The target was a bacterial phosphomevalonate dehydratase small subunit-like domain-containing protein.

Target sequence: MEYEEKRYRCRSIVKGSGEGEAIVSREAMCFYLCDPETGTVIEKNHPLQGRSIAGKVLVLQSGKGSSVVQVDGFYQLSVKETLPAAIVVRETEPVLVSSAVVVGEPMVDRVEADPFEIIRDGDWVRVDGEAQEILVRRPRV

Starting nanobody, numbered sequentially along its chain: QLQLVESGGGLVQAGGSMRLSCAASRNVDLPEMGWHRQAPGKQRELVAKILYDLIDYADSVKGRFTISRDNTKNTVYLQMNSLKVEDTAVYYCAALDLRDFKEYWGQGTQVTVSS

The predicted pose of the binder on its target:
Amino acid sequence: MEYEEKRYRCRSIVKGSGEGEAIVSREAMCFYLCDPETGTVIEKNHPLQGRSIAGKVLVLQSGKGSSVVQVDGFYQLSVKETLPAAIVVRETEPVLVSSAVVVGEPMVDRVEADPFEIIRDGDWVRVDGEAQEILVRRPRV
Amino acid sequence: QLQLVESGGGLVQAGGSMRLSCAASRNVDLPEMGWHRQAPGKQRELVAKILYDLIDYADSVKGRFTISRDNTKNTVYLQMNSLKVEDTAVYYCAALDLRDFKEYWGQGTQVTVSS
């Protein structure tokens, strides 16, 4: 199968790398409202309700919730090993950053193009914090 | 504002049972309700919580305490069986409110277990 792939510059917020299938959250996400056993979003009426973020590259609008709630959410997912492989953030804010730092979750922002325009659900994405770069790959149509 | 009102506390002999209730002033957008406790000179600790359909208990109360929730009445209950003196504490109801994503607390109810 032939693939298109493109590279985009970004800023590393939390060092690390990760790769996998993209899952796109166009709305803010509260990580406490995930089932830590499976990484499944359980927040009622959230666009990703019923879908797991575990091991995927999460393309995220922003976090939401208090620092206590978000840190505990990230911590529970970390303990159960159901965190995303990496996070690509469109709108970074201090609570999200500090929560990701606590658990060492690879995170980038300031992608040189709008991540919601360049990444679709199911694309293969590699986040490389050392290179400050993401790679987006999808089958050629 | 969300208000939480606990009831059911009091004095009980070791080995006895007691049921706590907590009524919330609002019934929508409360994904989590639960119970914490604080013994004199100790930090507040989780006892039990329900997050949607997920139930979690502190190890020290597993098998003795049961949490349940009646969404039609905005009420969470804590059934406490086989009570021990070390269960003596002020018990607080807590809830997570999705309107502002903050945790809210009741005023607490005293549970005293005598030997």
């Amino acid at each position: 199968m032939e693939y298109e792939e493109k590279r985009y510059r970004c800023r590393s917020i939390v060092k690390g790398s990760g790769e996998g299938e993209a899952i796109v959250s166009r709305e803010a996400m509260c990580f406490y409202l995930c089932d830590p056993e499976t990484g499944t979003v359980i927040e009622k009426n959230h666009p990703l309700q019923g879908r797991s973020i575990a091991g995927k590259v999460l393309v995220l609008q922003s976090g939401k919730g208090s620092s206590v709630v978000q840190v505990d959410g990230f911590y529970q997912l970390s303990v159960k090993e159901t965190l995303p492989a990496a996070i690509v953030v469109r709108e970074t804010e201090p609570v999200l950053v500090s929560s990701a730092v606590v658990v060492g979750e690879p995170m980038v922002d300031r992608v040189e193009a709008d991540p919601f325009e360049i990444i679709r659900d199911g694309d293969w994405v590699r986040v490389d914090g050392e290179a400050q770069e993401i790679l987006v790959r999808r089958p050629r149509v | 504002q969300l208000q939480l009102v606990e009831s059911g506390g009091g004095l009980v002999q070791a080995g006895g049972s007691m049921r706590l209730s907590c009524a919330a002033s609002r019934n929508v957008d409360l994904p989590e309700m639960g119970w914490h406790r604080q013994a004199p000179g100790k930090q507040r600790e989780l006892v039990a919580k329900i997050l949607y359909d997920l139930i979690d208990y502190a190890d020290s109360v597993k098998g003795r305490f049961t949490i349940s929730r009646d969404n039609t009445k905005n009420t969470v209950y804590l059934q406490m069986n086989s009570l021990k003196v070390e269960d003596t504490a002020v018990y607080y109801c807590a809830a997570l409110d999705l309107r502002d994503f903050k945790e809210y607390w009741g005023q607490g109810t005293q549970v005293t277990v005598s030997s």

All structures and binding outcomes here were computed, not measured.

The first design was Y52L+F101K, and its predicted binding outlook was strongly negative. The binder's Y52, in CDR2, had rested against target I42, E43 and K44 and hydrogen-bonded to the K44 backbone. Its F101, in CDR3, had touched target C30, L33, K64 and G65, with a backbone hydrogen bond to S66. With both aromatic rings gone, no reliable binding arrangement emerged.

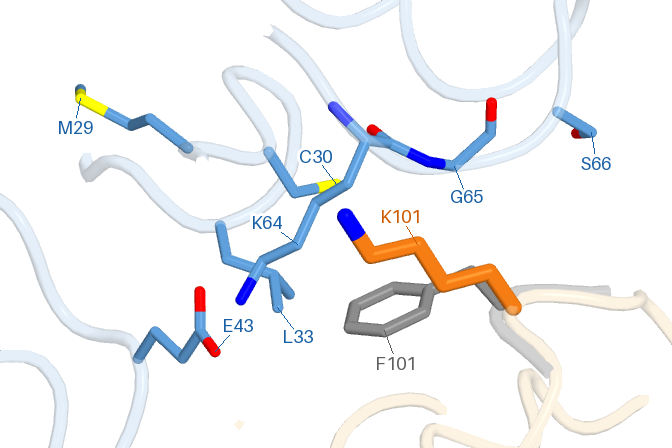
F101K overlaid on the earlier pose near target C30, L33 and K64, with the old side chain gray, the new one orange and target residues blue. The close-ups each come from a single predicted structure, whose polar contacts are dashed; the description keeps to bonds found in a majority of the models.

D97V+L98Y appeared to compromise predicted binding severely. In the binder's CDR3, D97 had made no lasting target contact and L98 had only grazed target L33. Such sparse contacts did not explain why the nanobody could no longer be placed with confidence.

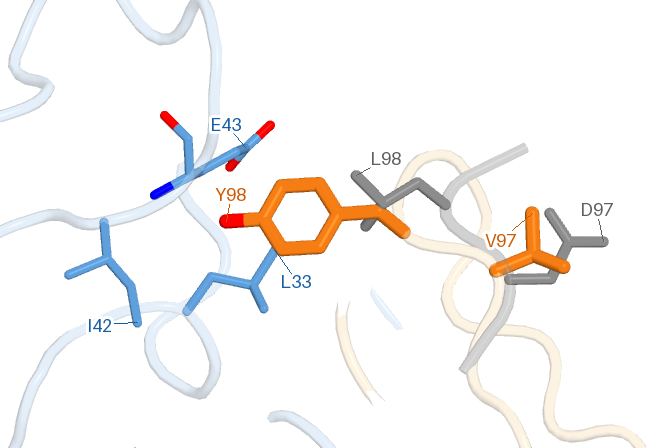
D97V+L98Y overlaid on the earlier pose, with target L33, I42 and E43.

Under Y52G+L54N, modelled affinity fell sharply. Glycine removed the binder side chain that had lain along target I42, E43 and K44, while asparagine replaced the leucine beside target D35. The lost packing may be why the complex became uncertain.

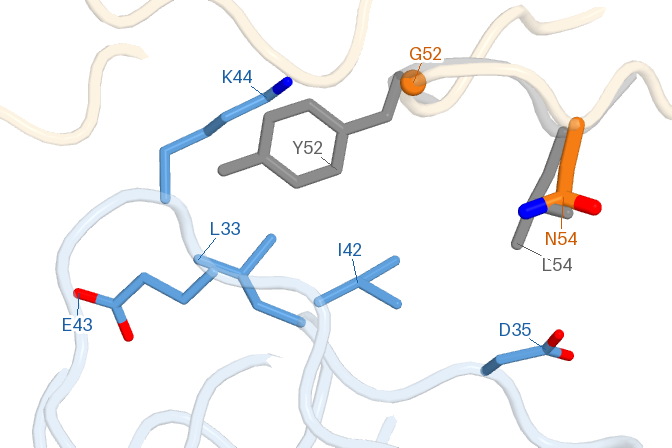
Y52G+L54N superimposed on the earlier pose, near target D35, I42, E43 and K44.

For L54R+D56E, the computed verdict was a gain. The binder's L54 had simply leaned on target D35, whereas the positively charged arginine formed a salt bridge with it and also reached target I42. Binder position 56 had no steady contact before or after. The charge pairing was a plausible cause, though the replacements were not tested separately. Both were carried forward in the best design so far.

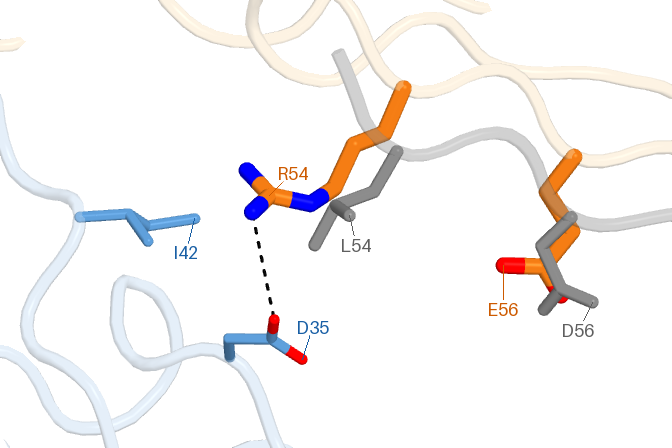
L54R+D56E with target D35 and I42.

The affinity predicted for R54Y+F101L trailed far behind that of the best design so far. Tyrosine lacked the charge to pair with target D35, and leucine offered less surface than the ring that had touched target C30, L33, E43 and K64. Either loss might have left the binder without a clear placement.

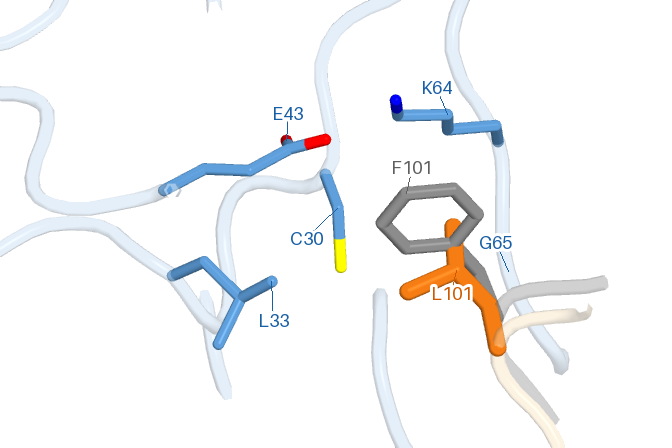
F101L among target C30, L33, E43, K64 and G65.

Y52W alone had a much poorer predicted binding outlook, with no convincing pose. Tryptophan kept an aromatic ring in the binder but added bulk and lacked tyrosine's hydroxyl. This suggested that the target loop at I42, E43 and K44 suited tyrosine's particular shape and hydrogen bonding.

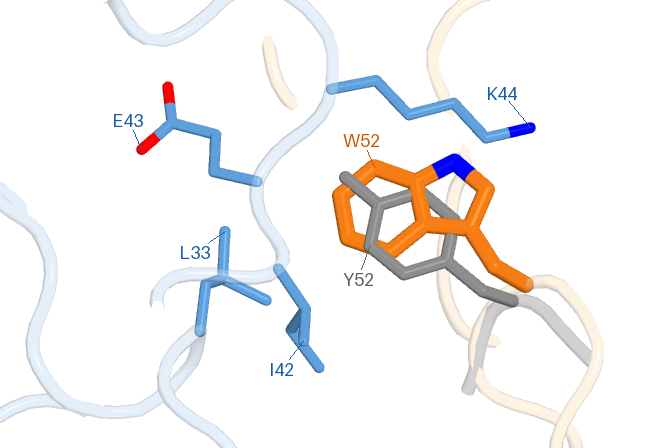
Y52W beside target L33, I42, E43 and K44.

In the predictions, R54M+D100Q appeared to weaken binding greatly, leaving the interface unresolved. Methionine kept much of arginine's length but could not form the salt bridge to target D35. The binder's D100 had only brushed target G65, though losing its charge could also have mattered.

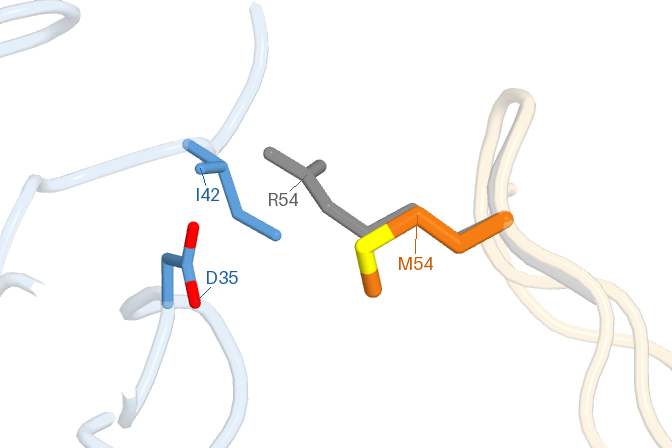
R54M overlaid on the earlier pose, with target D35 and I42.

Under L98Y alone, predicted affinity moved upward. The binder's leucine had grazed target L33, and the larger, more polar tyrosine instead lightly touched target E43 and K44. These faint contacts did not fully explain the gain, but the result cast suspicion on D97V in the earlier pairing. L98Y joined L54R+D56E in the best design so far.

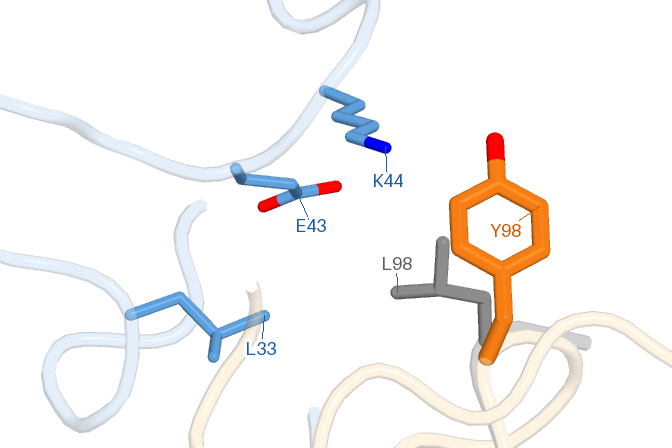
L98Y near target L33, E43 and K44.

The computed verdict on R54L+D97V was a heavy loss, with no dependable pose. Restoring leucine at binder position 54 gave up the salt bridge to target D35, while D97V again altered a residue with no steady target contact. Their effects could not be separated here.

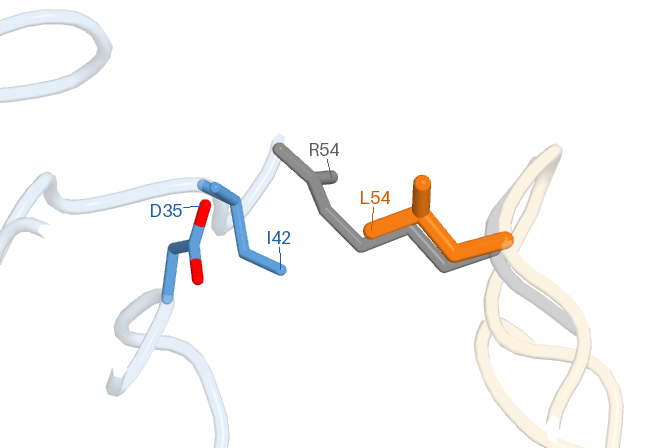
R54L superimposed on the earlier pose, beside target D35 and I42.

The expected affinity of Y52L+E103V trailed that of the best design so far. The binder's L52 still touched target I42 but lost tyrosine's contacts with E43 and K44, including the hydrogen bond. Binder E103 had hydrogen-bonded to target S66 and rested against V68, whereas the nonpolar valine only skimmed V69. Elsewhere, binder Y98 settled against target E43, and binder R54 lost contact with target I42. The shorter side chains probably sacrificed useful reach and polar contacts.

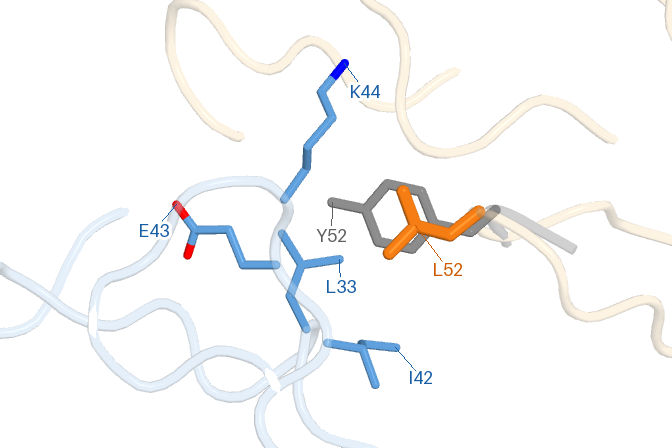
Y52L with target L33, I42, E43 and K44.

For R54L+F101K, the predicted outlook was decidedly negative, and the binder's position was uncertain. The design removed the charge facing target D35 and put a flexible, charged lysine where phenylalanine had nestled against target C30, L33, E43 and K64. Lysine was probably a poor match for that partly nonpolar patch, which already held a positive charge.

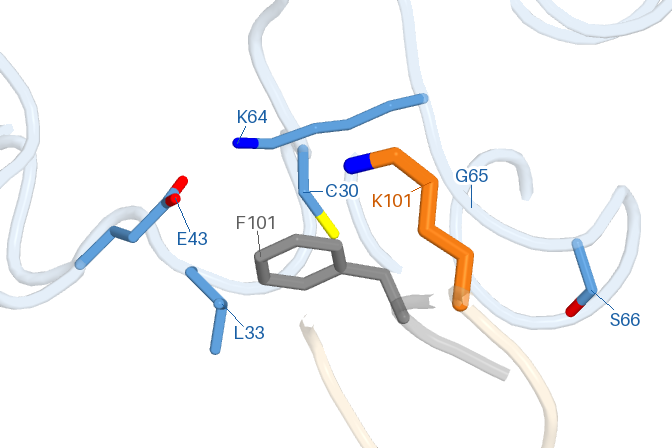
F101K overlaid on the earlier pose, among target C30, L33, E43 and K64.

D97V by itself appeared to damage modelled binding badly, and no trustworthy complex emerged. Since the binder's D97 had no persistent target contact, the interface did not explain this. The aspartate may have helped hold CDR3 in shape. Whatever the mechanism, this replacement could have accounted for both earlier losses that included it.

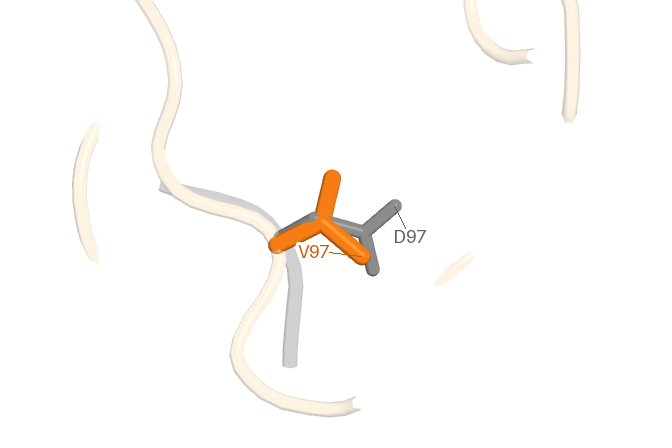
D97V overlaid on the earlier pose, with no target residue close enough to draw.

Under L51I+F101K, computed affinity dropped steeply and the pose became unreliable. The binder's L51 had lain against target I42, and isoleucine kept its hydrophobic character while shifting its branch point. Losing the F101 ring beside target C30 and L33 was the more drastic chemical change, but either could have contributed.

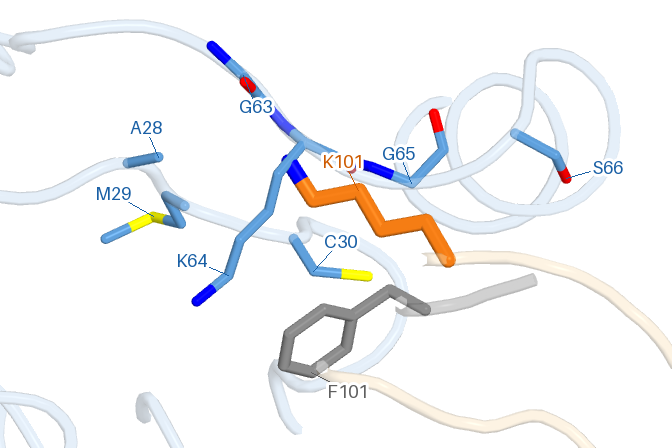
F101K superimposed on the earlier pose, near target C30, K64, G65 and S66.

E32L+R54M drew a predicted verdict of a large loss, with no well-defined interface. The binder's E32 had both touched and hydrogen-bonded to the target's Y32, and binder R54 had paired with target D35. Neither nonpolar substitute could supply those polar interactions, which may explain the decline.

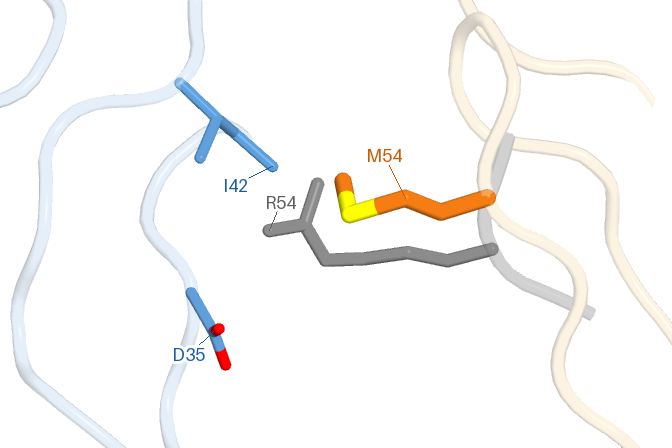
R54M beside target D35 and I42.

The modelled affinity of D100E+F101K fell far short of that of the best design so far. The first replacement lengthened an acidic binder side chain that had scarcely met target G65, and the second again removed the ring beside target C30 and K64. As in every design carrying F101K, the binder found no convincing placement.

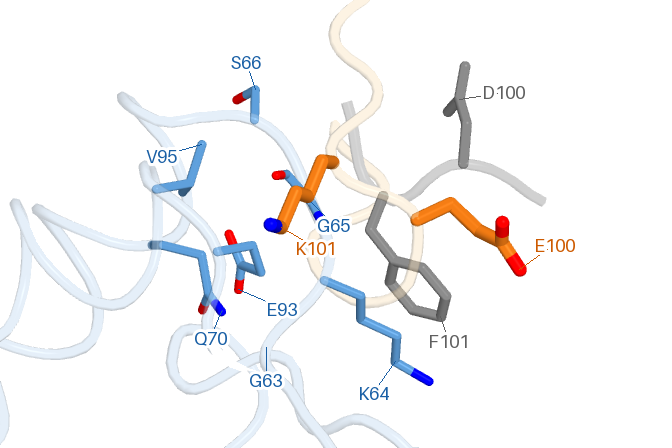
D100E+F101K overlaid on the earlier pose, near target K64, G65 and S66.

The computed outlook for L51V+E103S was also very poor, and its binding geometry unclear. Both binder side chains became shorter, so valine may have fallen short of target I42, while serine may have missed glutamate's hydrogen bond to target S66 and its contact with V68.

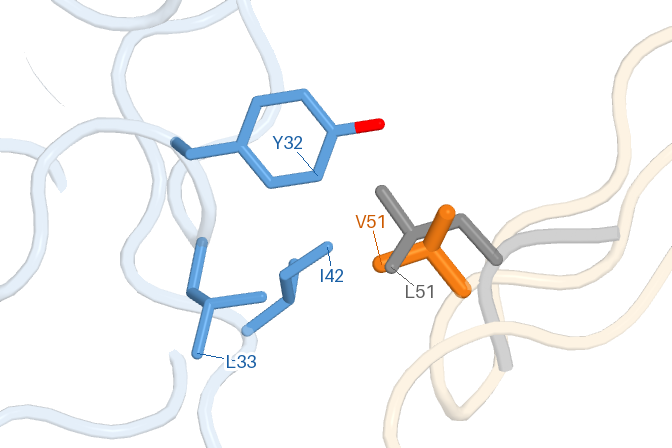
L51V with target Y32, L33 and I42.

R54L+R99D appeared to boost predicted binding greatly, and both replacements were kept. The binder's L54 touched target D35 and I42 without a salt bridge, and binder position 99 made no steady contact as either residue. Around them, binder Y52 and Y98 gained packing against target L33, and Y98 gained a hydrogen bond to target E43. In exchange, Y52 lost its hydrogen bond to the target's K44 backbone, and binder L96 and F101 lost contact with target L33 and E43, respectively.

Reversing the charge at 99 may have reshaped CDR3 or changed its electrostatic fit, but R99D was never tested alone. The salt bridge was evidently dispensable in this setting, and the earlier losses with R54L may have owed more to its partners, D97V and F101K.

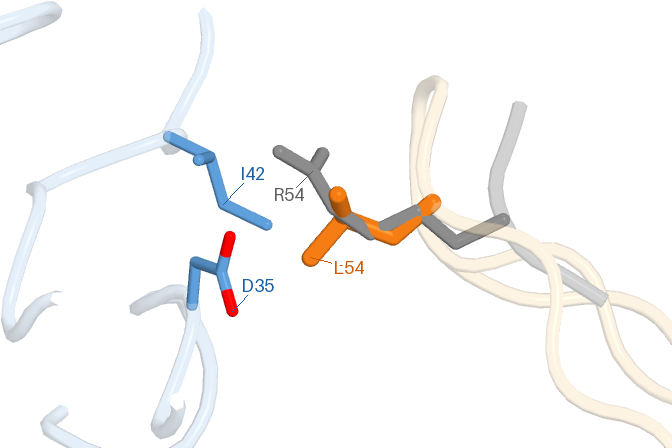
R54L with target D35 and I42.

This became the best design overall. It differed from the start by D56E+L98Y+R99D and was predicted to bind far better, with a confidently modelled interface.

Final sequence: QLQLVESGGGLVQAGGSMRLSCAASRNVDLPEMGWHRQAPGKQRELVAKILYDLIEYADSVKGRFTISRDNTKNTVYLQMNSLKVEDTAVYYCAALDYDDFKEYWGQGTQVTVSS

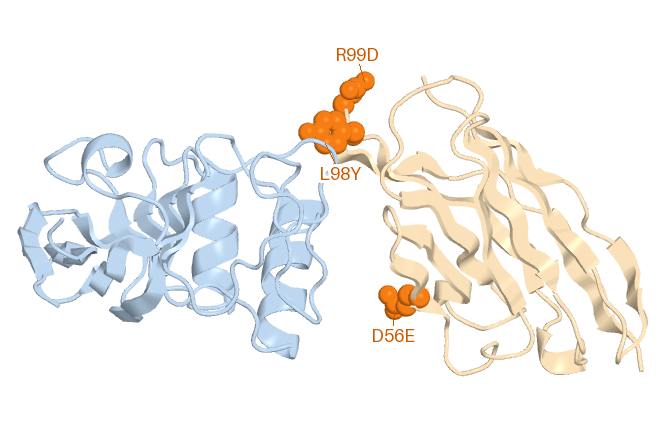
The whole final complex, with the target pale blue, the binder pale orange and side chains that differ from the start as orange spheres.

Taken together, the predictions favored a binder that laid aromatic side chains across the target's loops. Binder Y52 covered target L33, I42, E43 and K44. Binder Y98 rested on target L33 and E43 and hydrogen-bonded to E43 and K64, while binder F101 sat against target C30, K64 and G65 with a backbone hydrogen bond to S66. The target's Y32 was held by polar partners, binder E32 and K49, and nonpolar ones, binder L51 and L96. At binder position 54, either leucine or arginine could serve against target D35 and I42, depending on the accompanying replacements.

The predictions also favored keeping binder D97, and the best design carried acidic residues at 56 and 99, although none of the three made steady target contact. The clearest replacements to avoid were Y52W and D97V, each very unfavorable alone. Shrinking binder Y52 or replacing its F101, L51, E32, D100 or E103 also accompanied weaker predicted binding, though that evidence came only from paired replacements.